Engineer: The target is an archaeal RNA polymerase sigma factor 70 region 4 type 2 domain-containing protein, and the binder is an antibody Fv. Both structures and outcomes here are computed, not measured: binding is judged from modelled complexes and the scores of their interfaces. Numbering simply runs along each chain as shown.
Target sequence: MKNNKKKEEYISIPSHVLKDRTLSVLEALVEYLKEKQNLTYHEISILINRDERNIWTVYSRAKKKRENARKRNKK
Starting heavy-chain and light-chain sequences: VH: QVQLVESGGGLVQPGGSLRLSCAASGFTFSNGPMSWVRQAPGKGLEWVSAILGNLGLTYYADSVKGRFTISRDNSKNTLYLQMNSLRAEDTAVYYCARLVEGPGPQVYFYVWGQGTLVTVSS VL: QSALTQPASVSGSPGQSITISCTGTSSDVGRYSYVSWYQQHPGKAPKLMIYGDSNRPSGVSNRFSGSKSGNTASLTISGLQAGDEADYYCSSYVSGEIRFVFGTGTKVEIK

Predicted starting complex, target first:
Amino acid sequence: MKNNKKKEEYISIPSHVLKDRTLSVLEALVEYLKEKQNLTYHEISILINRDERNIWTVYSRAKKKRENARKRNKK
Amino acid sequence: QVQLVESGGGLVQPGGSLRLSCAASGFTFSNGPMSWVRQAPGKGLEWVSAILGNLGLTYYADSVKGRFTISRDNSKNTLYLQMNSLRAEDTAVYYCARLVEGPGPQVYFYVWGQGTLVTVSS
Amino acid sequence: QSALTQPASVSGSPGQSITISCTGTSSDVGRYSYVSWYQQHPGKAPKLMIYGDSNRPSGVSNRFSGSKSGNTASLTISGLQAGDEADYYCSSYVSGEIRFVFGTGTKVEIK
Repeated sequence: MKNNKKKEEYISIPSHVLKDRTLSVLEALVEYLKEKQNLTYHEISILINRDERNIWTVYSRAKKKRENARKRNKK
Repeated sequence: QVQLVESGGGLVQPGGSLRLSCAASGFTFSNGPMSWVRQAPGKGLEWVSAILGNLGLTYYADSVKGRFTISRDNSKNTLYLQMNSLRAEDTAVYYCARLVEGPGPQVYFYVWGQGTLVTVSS
Repeated sequence: QSALTQPASVSGSPGQSITISCTGTSSDVGRYSYVSWYQQHPGKAPKLMIYGDSNRPSGVSNRFSGSKSGNTASLTISGLQAGDEADYYCSSYVSGEIRFVFGTGTKVEIK
């Protein structure tokens, strides 16, 4: 839900963000918004209408999945 | 080190306006969350307003909503507080502060300026 | 806006431990909020001492510790020193609202 009745904010999400099968769709979206758009957890929560504690949890889960995938994928 | 310097305080009559500035140095605050906190003489700290970075979301305490406007100018690395319709109870030292986001999430006041005094008196 | 309740003052002797309480409603201090603590010497800006209920920022003495139980947060200062005489404020961040509530403040005195 938007937090400002005077102004709408839009963030474009490149489709390649969702190609990564390591993460769920929500995890990939939150990771992108957090890391590539440098948004705070609160800003993400407003943008996609989810509780910021959930956003923090989703991002934490994405980071853990990335760590586990790296450990499994040796050169 | 991050350093914050407030300016623009002074004596103003009730109903008047004043604009405070907070210049950041030693670090660029572009799009980082910032806040204003005030302290009336001999009293405690009171949160006034916050601005979030990239989306520019602004939040206000009920006591100032509709009268105060927080803003920033990233090209000048400066935070502002426009204060309109000033009242005697707005008399305080006004601090700007950098907010930091941590696990949980949590948000807290990491770096504070030294403050600028606003006196609202006839 | 409501303030978190703190004792007006707390005193102790050099070398002793003291504890400052900070109590709010369940919405202001509890499972879904985080408490930070600030030290303020006369005429100076506040300084962050504790964040996230119990974490110390770099450069803060381990004599300062924080905890939270129920709707009450606590700051404990062990090994009291003259430099600890100051006002101490708790603050809560209410997740989801971008709202900050400060405590009423506690003056720490060394006797």
How does this design sit?

Analyst: Mostly through its heavy chain, on a patch of target helices and the loop at N38, L39 and T40. In CDR-H2, heavy-chain L52, L55 and L57 lie over target L39, H42, E43 and I46, while N54 hydrogen-bonds to the backbone of Q37 and Y59 to H42. In CDR-H3, heavy-chain E101 forms a salt bridge with target K34, and P103 and P105 lean on W56, with P105 also meeting Y41, E52 and R53. The light chain covers the edge: Y32 rests on R53, Y93 and G96 hydrogen-bond to E52, and I98 sits against H42.

Engineer: That is the first template. What about heavy-chain L57Y with heavy-chain P105L?

Analyst: L57 covers target E43 and I46; P105 fills the space among Y41, E52, R53 and W56. The mutant is predicted to bind worse, so the template stays. The model gives no trustworthy placement for either new side chain. One possibility is that tyrosine's larger ring crowds the spot leucine fills, but the mutations are not separated.

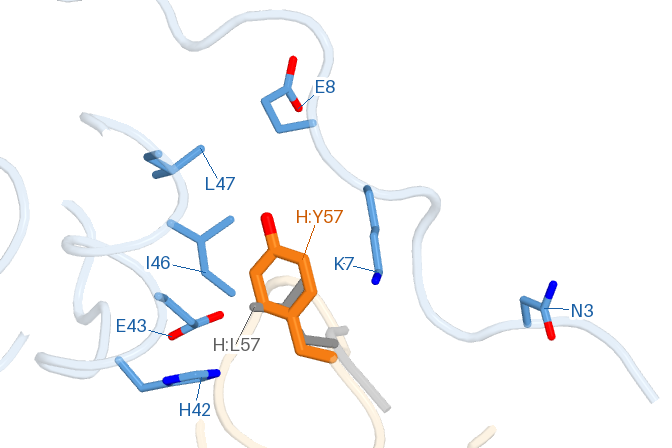
Heavy-chain L57Y near target H42, E43, I46 and L47, with the old side chain in gray, the new one in orange and target residues in blue. Here and below, any dashes link polar atoms that lie close in one sampled model; the text counts only contacts that most of the models share.

Engineer: Next, heavy-chain G102Q with light-chain Y32L?

Analyst: G102 only grazes target Y41, while light-chain Y32 lies on R53. This mutant is also predicted to bind worse, and the template is unchanged. Again the new contacts can't be read with confidence. Leucine probably offers the charged R53 little to pair with, though G102Q may share the blame.

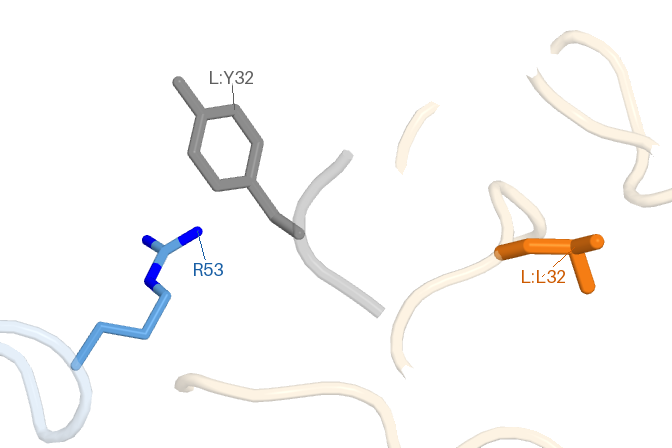
Light-chain Y32L beside target R53, with the mutant laid onto the earlier design's pose.

Engineer: Now three together: heavy-chain P105K, light-chain G96V and light-chain I98D.

Analyst: P105 touches target Y41, E52, R53 and W56; G96 hydrogen-bonds to E52 through its backbone; I98 rests on H42. The mutant is predicted to bind far worse, and the template holds. Its interface is too uncertain to describe. Lysine would bring positive charge close to target R53, which is a plausible penalty, but any of the three could contribute.

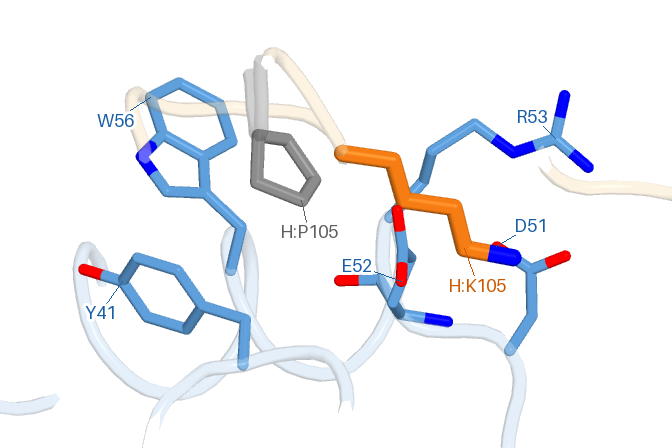
Heavy-chain P105K near target Y41, D51, E52, R53 and W56, with the mutant laid onto the earlier design's pose.

Engineer: Try heavy-chain S30N and light-chain I98P on the same template.

Analyst: S30 has no steady contact with the target, and I98 sits against H42. This mutant is predicted to bind better and becomes the template, carrying both mutations. P98 still covers H42, and N30 comes to the edge of target N38. Nearby, the unchanged heavy-chain N54 gains contact with Q37 and N38, including a backbone-to-backbone hydrogen bond with N38, while light-chain S95 loses R53. Asparagine's polar amide may suit the polar N38, but the pair is not separated.

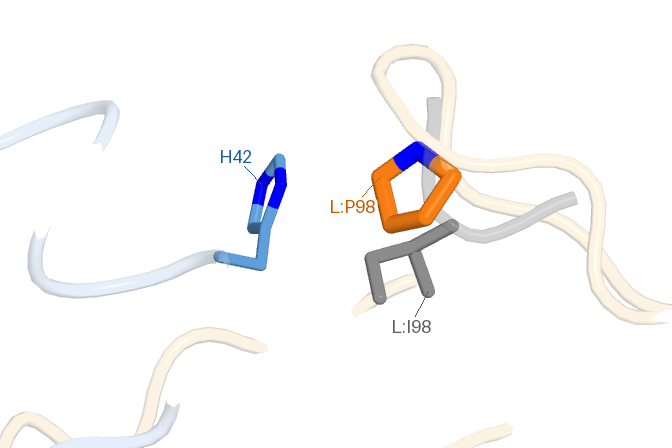
Light-chain I98P beside target H42.

Engineer: On that new template, what do heavy-chain G53A, N54S and P103K do?

Analyst: G53 makes a backbone hydrogen bond to target E43, N54 works along Q37, N38 and E43, and P103 leans on W56. The mutant is predicted to bind better, so all three mutations go forward. A53 keeps the bond to E43 and adds contact with L39. S54 hydrogen-bonds through its side chain to the backbone of Q37 and N38, and K103 still lies on W56. L57 gives up a backbone bond to E43. Alanine's small greasy methyl may help against L39, though no single mutation can claim the gain.

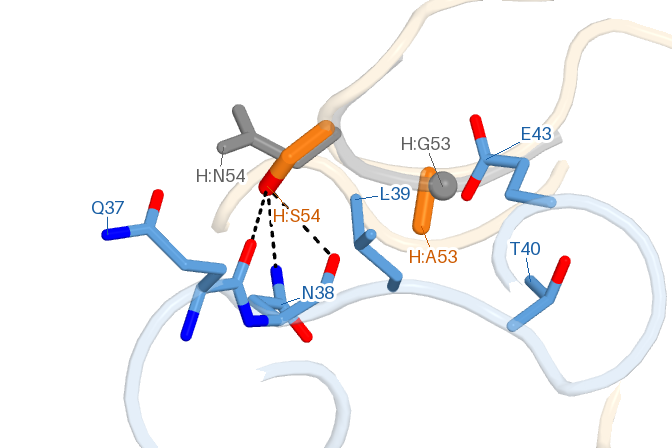
Heavy-chain G53A and N54S near target Q37, N38, L39, T40 and E43.

Engineer: Heavy-chain L57F with light-chain S95A?

Analyst: L57 covers target E43 and I46, and S95 sits just at the edge of E52. The mutant is predicted to bind far worse; the template stays. F57 keeps both of its neighbors and A95 settles on E52, so the direct contacts look intact. The losses are next door: P33 leaves T40, and A53 loses both L39 and its bond to E43. The wider phenylalanine ring may disturb that packing, but the contacts don't fully explain so large a drop.

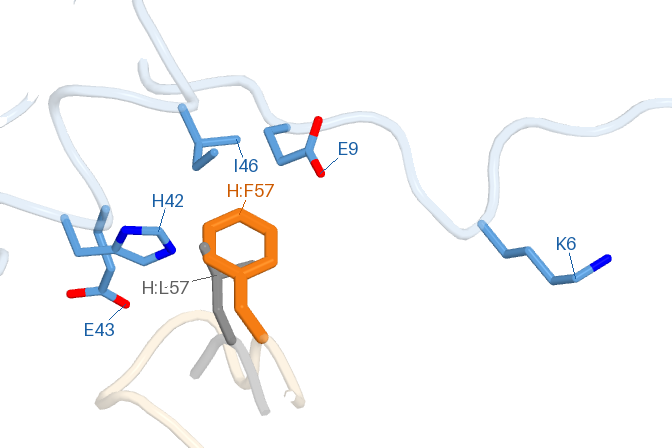
Heavy-chain L57F near target K6, E9, H42, E43 and I46.

Engineer: Heavy-chain L55R and E101Y?

Analyst: L55 lies among target E9, I11, L39 and E43 and bonds to E43 through its backbone. E101 pairs with K34, touches T40 and Y41, and hydrogen-bonds to the backbone of Y41. This mutant is predicted to bind far worse, leaving the template as it is. Neither new side chain is placed reliably. Arginine's charge probably sits poorly beside the greasy I11 and L39, but E101Y also removes a negative charge opposite K34.

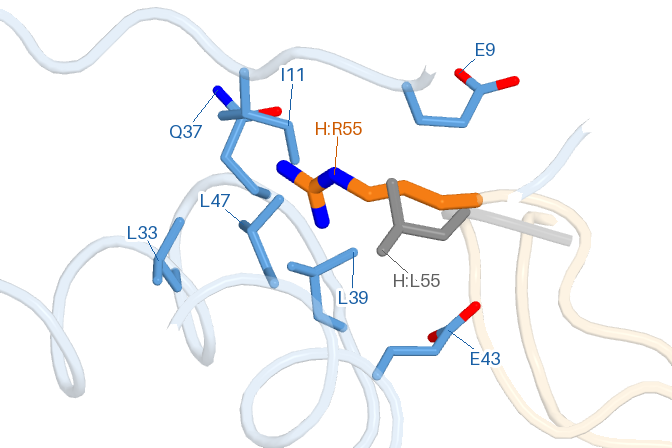
Heavy-chain L55R near target E9, I11, L39 and E43, with the mutant laid onto the earlier design's pose.

Engineer: A gentler swap at the same place, then: heavy-chain L55N, with heavy-chain P33Y.

Analyst: P33 rests on target T40, and L55 has the greasy neighborhood just described. The mutant is predicted to bind far worse, and the template is kept. The binder shifts: N55 now meets only E9, with a hydrogen bond, and Y33 just brushes T40 and H42. S54 takes up bonding to E43 but loses the backbone of Q37. Polar asparagine is likely a poor stand-in for leucine against L39 and I11, with P33Y as a second suspect.

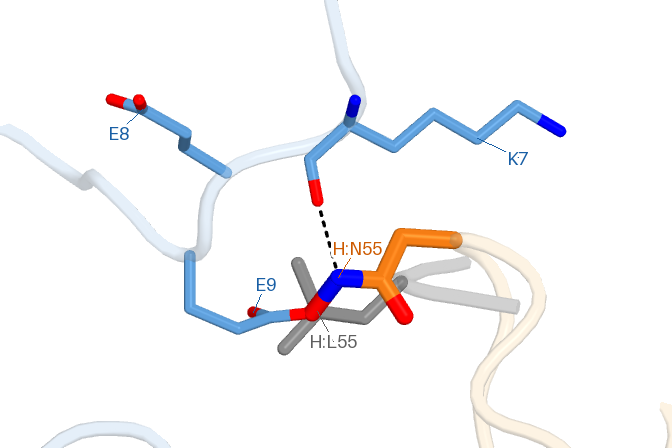
Heavy-chain L55N near target K7, E8 and E9, with the old binder laid onto the new pose.

Engineer: Heavy-chain A53H and K103Y, plus light-chain G96S?

Analyst: A53 touches target L39 and bonds to E43, K103 lies on W56, and light-chain G96 has its backbone bond to E52. The mutant is predicted to bind worse, so nothing is carried forward. H53 hydrogen-bonds to N38 instead, and Y103 still covers W56, but S96 has no steady contact. P33 also leaves T40. Losing the bond to E52 is one likely cost; the trial can't weigh it against the others.

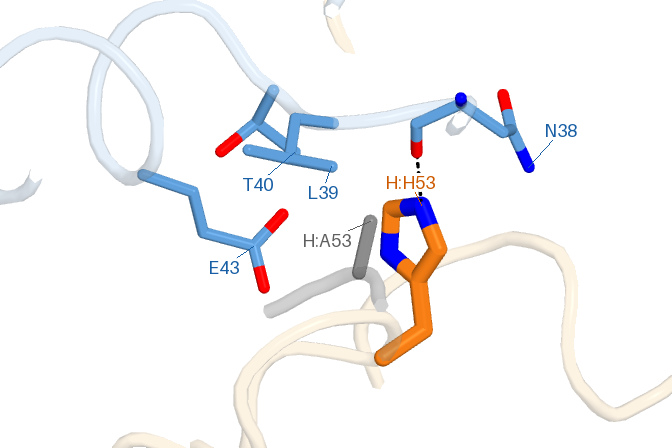
Heavy-chain A53H near target N38, L39, T40 and E43.

Engineer: Heavy-chain G56S with light-chain Y32R?

Analyst: G56 makes a backbone hydrogen bond to target E43, and light-chain Y32 rests on R53. The mutant is predicted to bind far worse; the template remains. S56 keeps its bond. R32 stays on R53 and even bonds to it through its backbone, yet two positive charges now sit close together. That repulsion is the likeliest problem, though G56S is not cleared.

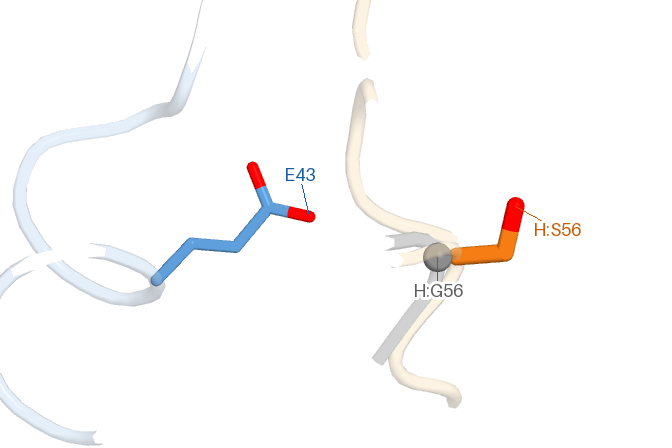
Heavy-chain G56S near target E43.

Engineer: What about heavy-chain N30S and E101D?

Analyst: N30 now makes a backbone hydrogen bond to target N38, and E101 has its salt bridge with K34 plus contacts with T40 and Y41. The mutant is predicted to bind far worse, and the template stands. D101 reproduces every contact of the glutamate. S30 has no steady contact, S54 loses its backbone pairing with N38, and A53 lets go of L39 and E43, though S54 picks up both. The trouble may lie in weaker hold around N38, but the contacts don't account for its size.

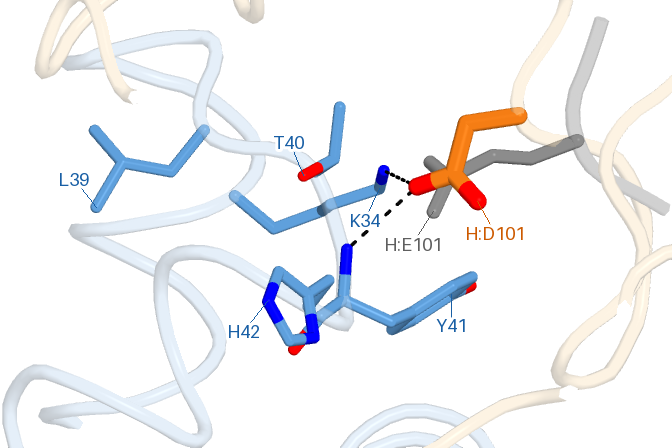
Heavy-chain E101D near target K34, L39, T40, Y41 and H42.

Engineer: Heavy-chain L55S, with light-chain Y93I and S95D?

Analyst: L55 is the leucine among target E9, I11, L39 and E43; Y93 hydrogen-bonds to E52 and lies on it; S95 sits at its margin. The mutant is predicted to bind worse, and the template is unchanged. The binder takes a different pose, where S55 has no steady contact, I93 rests on W56 and D95 only skims S60. Serine is probably too short and polar to fill leucine's greasy site, but losing Y93 may matter as well.

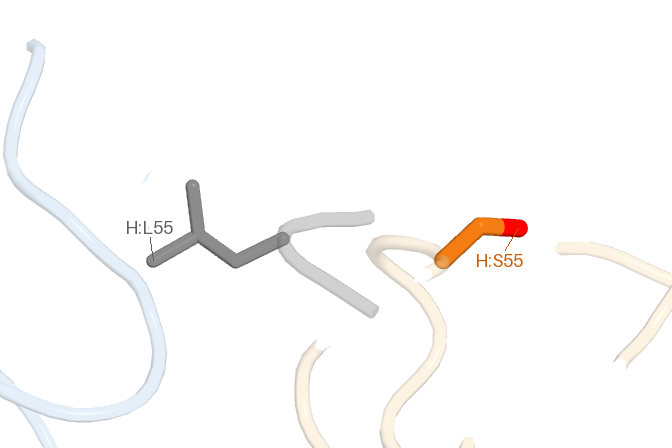
Heavy-chain L55S with the old binder laid onto the new pose, where no target residue is close enough to be drawn.

Engineer: Heavy-chain P105F and light-chain Y32A?

Analyst: P105 reaches target Y41, E52, R53 and W56, and Y32 lies on R53. The mutant is predicted to bind far worse, so the template stays. F105 keeps only R53, A32 hardly reaches it, and K103 comes off W56 while P33 leaves T40. Phenylalanine's bulk likely fits this crowded site less well than compact proline, with Y32A possibly adding to the loss.

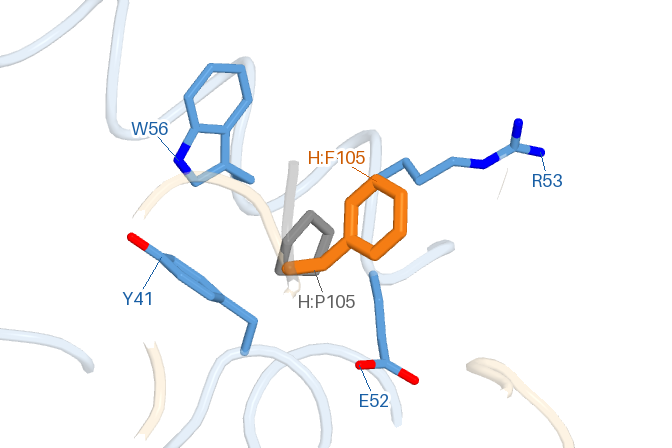
Heavy-chain P105F near target Y41, E52, R53 and W56.

Engineer: Three in the heavy chain: N30H, T58Y and G104M.

Analyst: N30 bonds to target N38 through its backbone, T58 has no steady contact, and G104 skirts R53 and W56. The mutant is predicted to bind worse; the template is retained. The pose shifts. H30 loses N38, Y58 barely reaches N4, and M104 only brushes Y41 and W56. P33 loses T40 and A53 loses L39 and E43, while K103 gains a backbone bond to Y41. The larger side chains may force the shift, but which one is unclear.

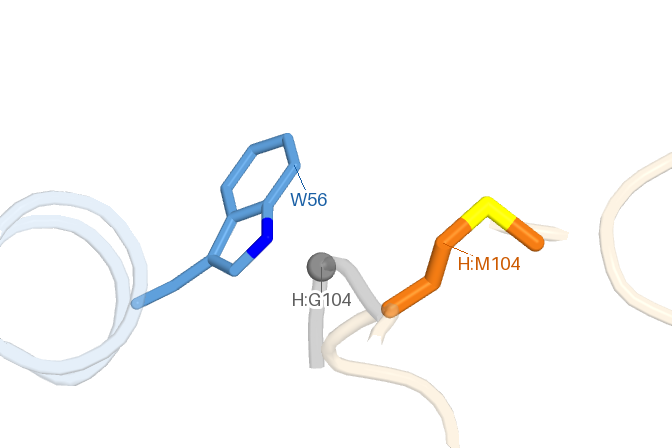
Heavy-chain G104M near target W56, with the old binder laid onto the new pose.

Engineer: Heavy-chain A53G and E101D, with light-chain P98Y?

Analyst: A53 touches target L39 and bonds to E43, E101 pairs with K34, and P98 covers H42. The mutant is predicted to bind about as well as the template, which therefore stays. D101 again keeps the glutamate's contacts, Y98 still covers H42, and S95 gains a hydrogen bond to E52. G53 retreats to the edge of E43, and S54 trades bonding at Q37 and N38 for contact with L39 and E43. Aspartate carries the same negative charge to K34, which probably explains why it is tolerated here.

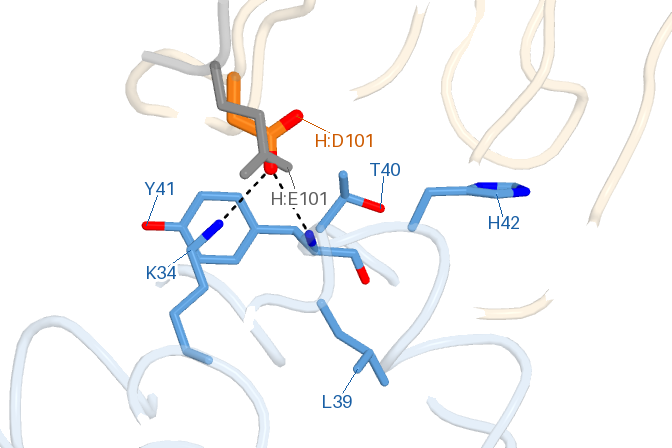
Heavy-chain E101D near target K34, L39, T40, Y41 and H42.

Engineer: Keep that tyrosine but change its partner: light-chain Y32E with P98Y.

Analyst: Y32 rests on target R53, and P98 on H42. This mutant is predicted to bind better and becomes the template, with both mutations carried forward. E32 makes a backbone hydrogen bond to R53, and Y98 stays on H42. Heavy-chain L52 gains T40, while A53 gives up L39 and its E43 bond, which S54 takes over. Negative charge near R53 is a likely benefit, though no salt bridge is seen and P98Y may contribute.

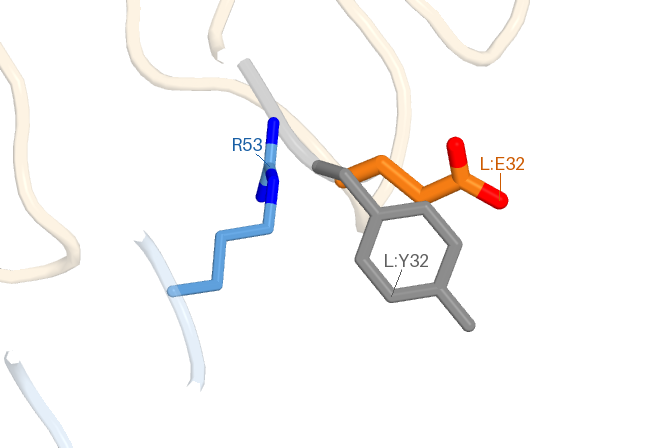
Light-chain Y32E beside target R53.

Engineer: On this template, heavy-chain G56E, Y59S and K103R?

Analyst: G56 is at the fringe of target E43, Y59 both covers H42 and hydrogen-bonds to it, and K103 lies on W56. The mutant is predicted to bind far worse, and the template stays. R103 still covers W56, but E56 and S59 have no steady contact. Serine is probably too small to replace tyrosine at H42; G56E also places negative charge near E43, so the cause remains shared.

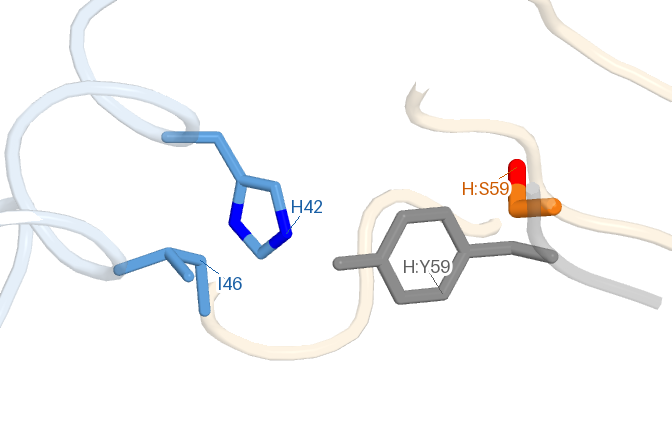
Heavy-chain Y59S near target H42 and I46.

Engineer: And heavy-chain L57F, E101W and K103S?

Analyst: L57 lies on target I46, E101 holds K34 and Y41, and K103 covers W56. The mutant is predicted to bind far worse, so the template is kept. None of the new side chains has a dependable placement. Tryptophan can't supply the negative charge that faces K34, a likely loss, but the three mutations are tested only together.

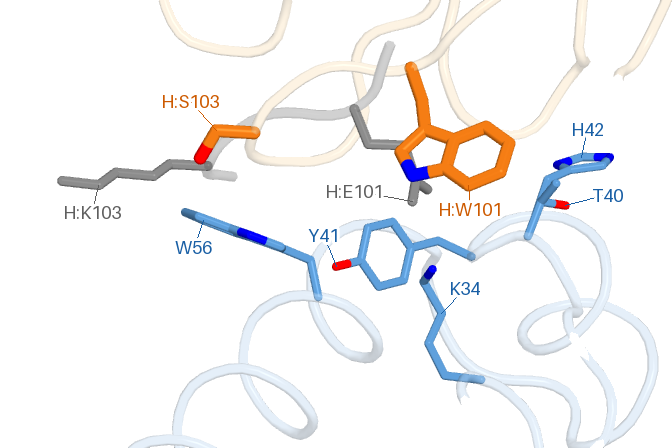
Heavy-chain E101W and K103S near target K34, T40, Y41, H42 and W56.

Engineer: So which design ends up best, and how does it compare with the start?

Analyst: The template from light-chain Y32E and P98Y. It carries heavy-chain S30N, G53A, N54S and P103K, plus light-chain Y32E and I98Y, and is predicted to bind far better than the start, with a confidently modelled interface.
Final heavy-chain and light-chain sequences: VH: QVQLVESGGGLVQPGGSLRLSCAASGFTFNNGPMSWVRQAPGKGLEWVSAILASLGLTYYADSVKGRFTISRDNSKNTLYLQMNSLRAEDTAVYYCARLVEGKGPQVYFYVWGQGTLVTVSS VL: QSALTQPASVSGSPGQSITISCTGTSSDVGRESYVSWYQQHPGKAPKLMIYGDSNRPSGVSNRFSGSKSGNTASLTISGLQAGDEADYYCSSYVSGEYRFVFGTGTKVEIK

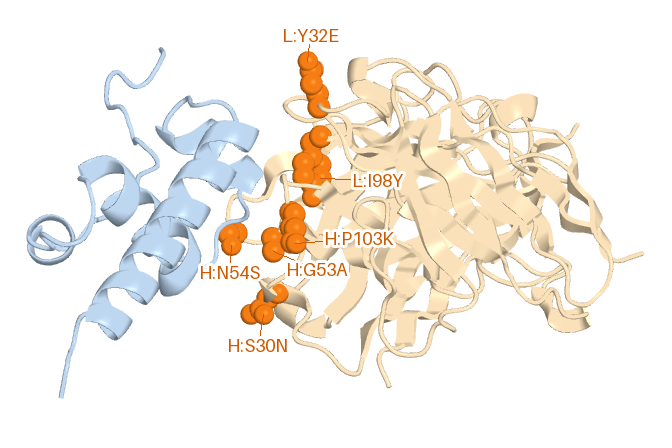
The whole final complex, with the target in pale blue, the binder in pale orange and the side chains that differ from the start as orange spheres.

Engineer: What does this target want from a binder?

Analyst: The predictions favor a greasy CDR-H2 over target L39, E43 and I46. Heavy-chain L55 is best left as leucine: arginine, asparagine and serine all appear in losing mutants. L57 likewise resists tyrosine and phenylalanine. At position 53, small residues are favored; alanine and glycine look similar, while histidine comes with a loss. A short polar S54 suits the N38 loop, and Y59 serves H42.

In CDR-H3, keep negative charge at 101 for target K34. Glutamate is the safe choice; aspartate keeps the contacts but has mixed results in company. Keep compact P105 among Y41, E52, R53 and W56, since leucine, lysine and phenylalanine all coincide with losses. K103 is favored over W56, although its own share of the gain is unknown.

On the light chain, the predictions favor glutamate at 32 near target R53 and warn against arginine there. Y98 suits H42, while Y93 and G96 are worth keeping for E52. Most of these mutations were tested in groups, so each is a lead to test singly, and whether any of these designs really binds is unknown.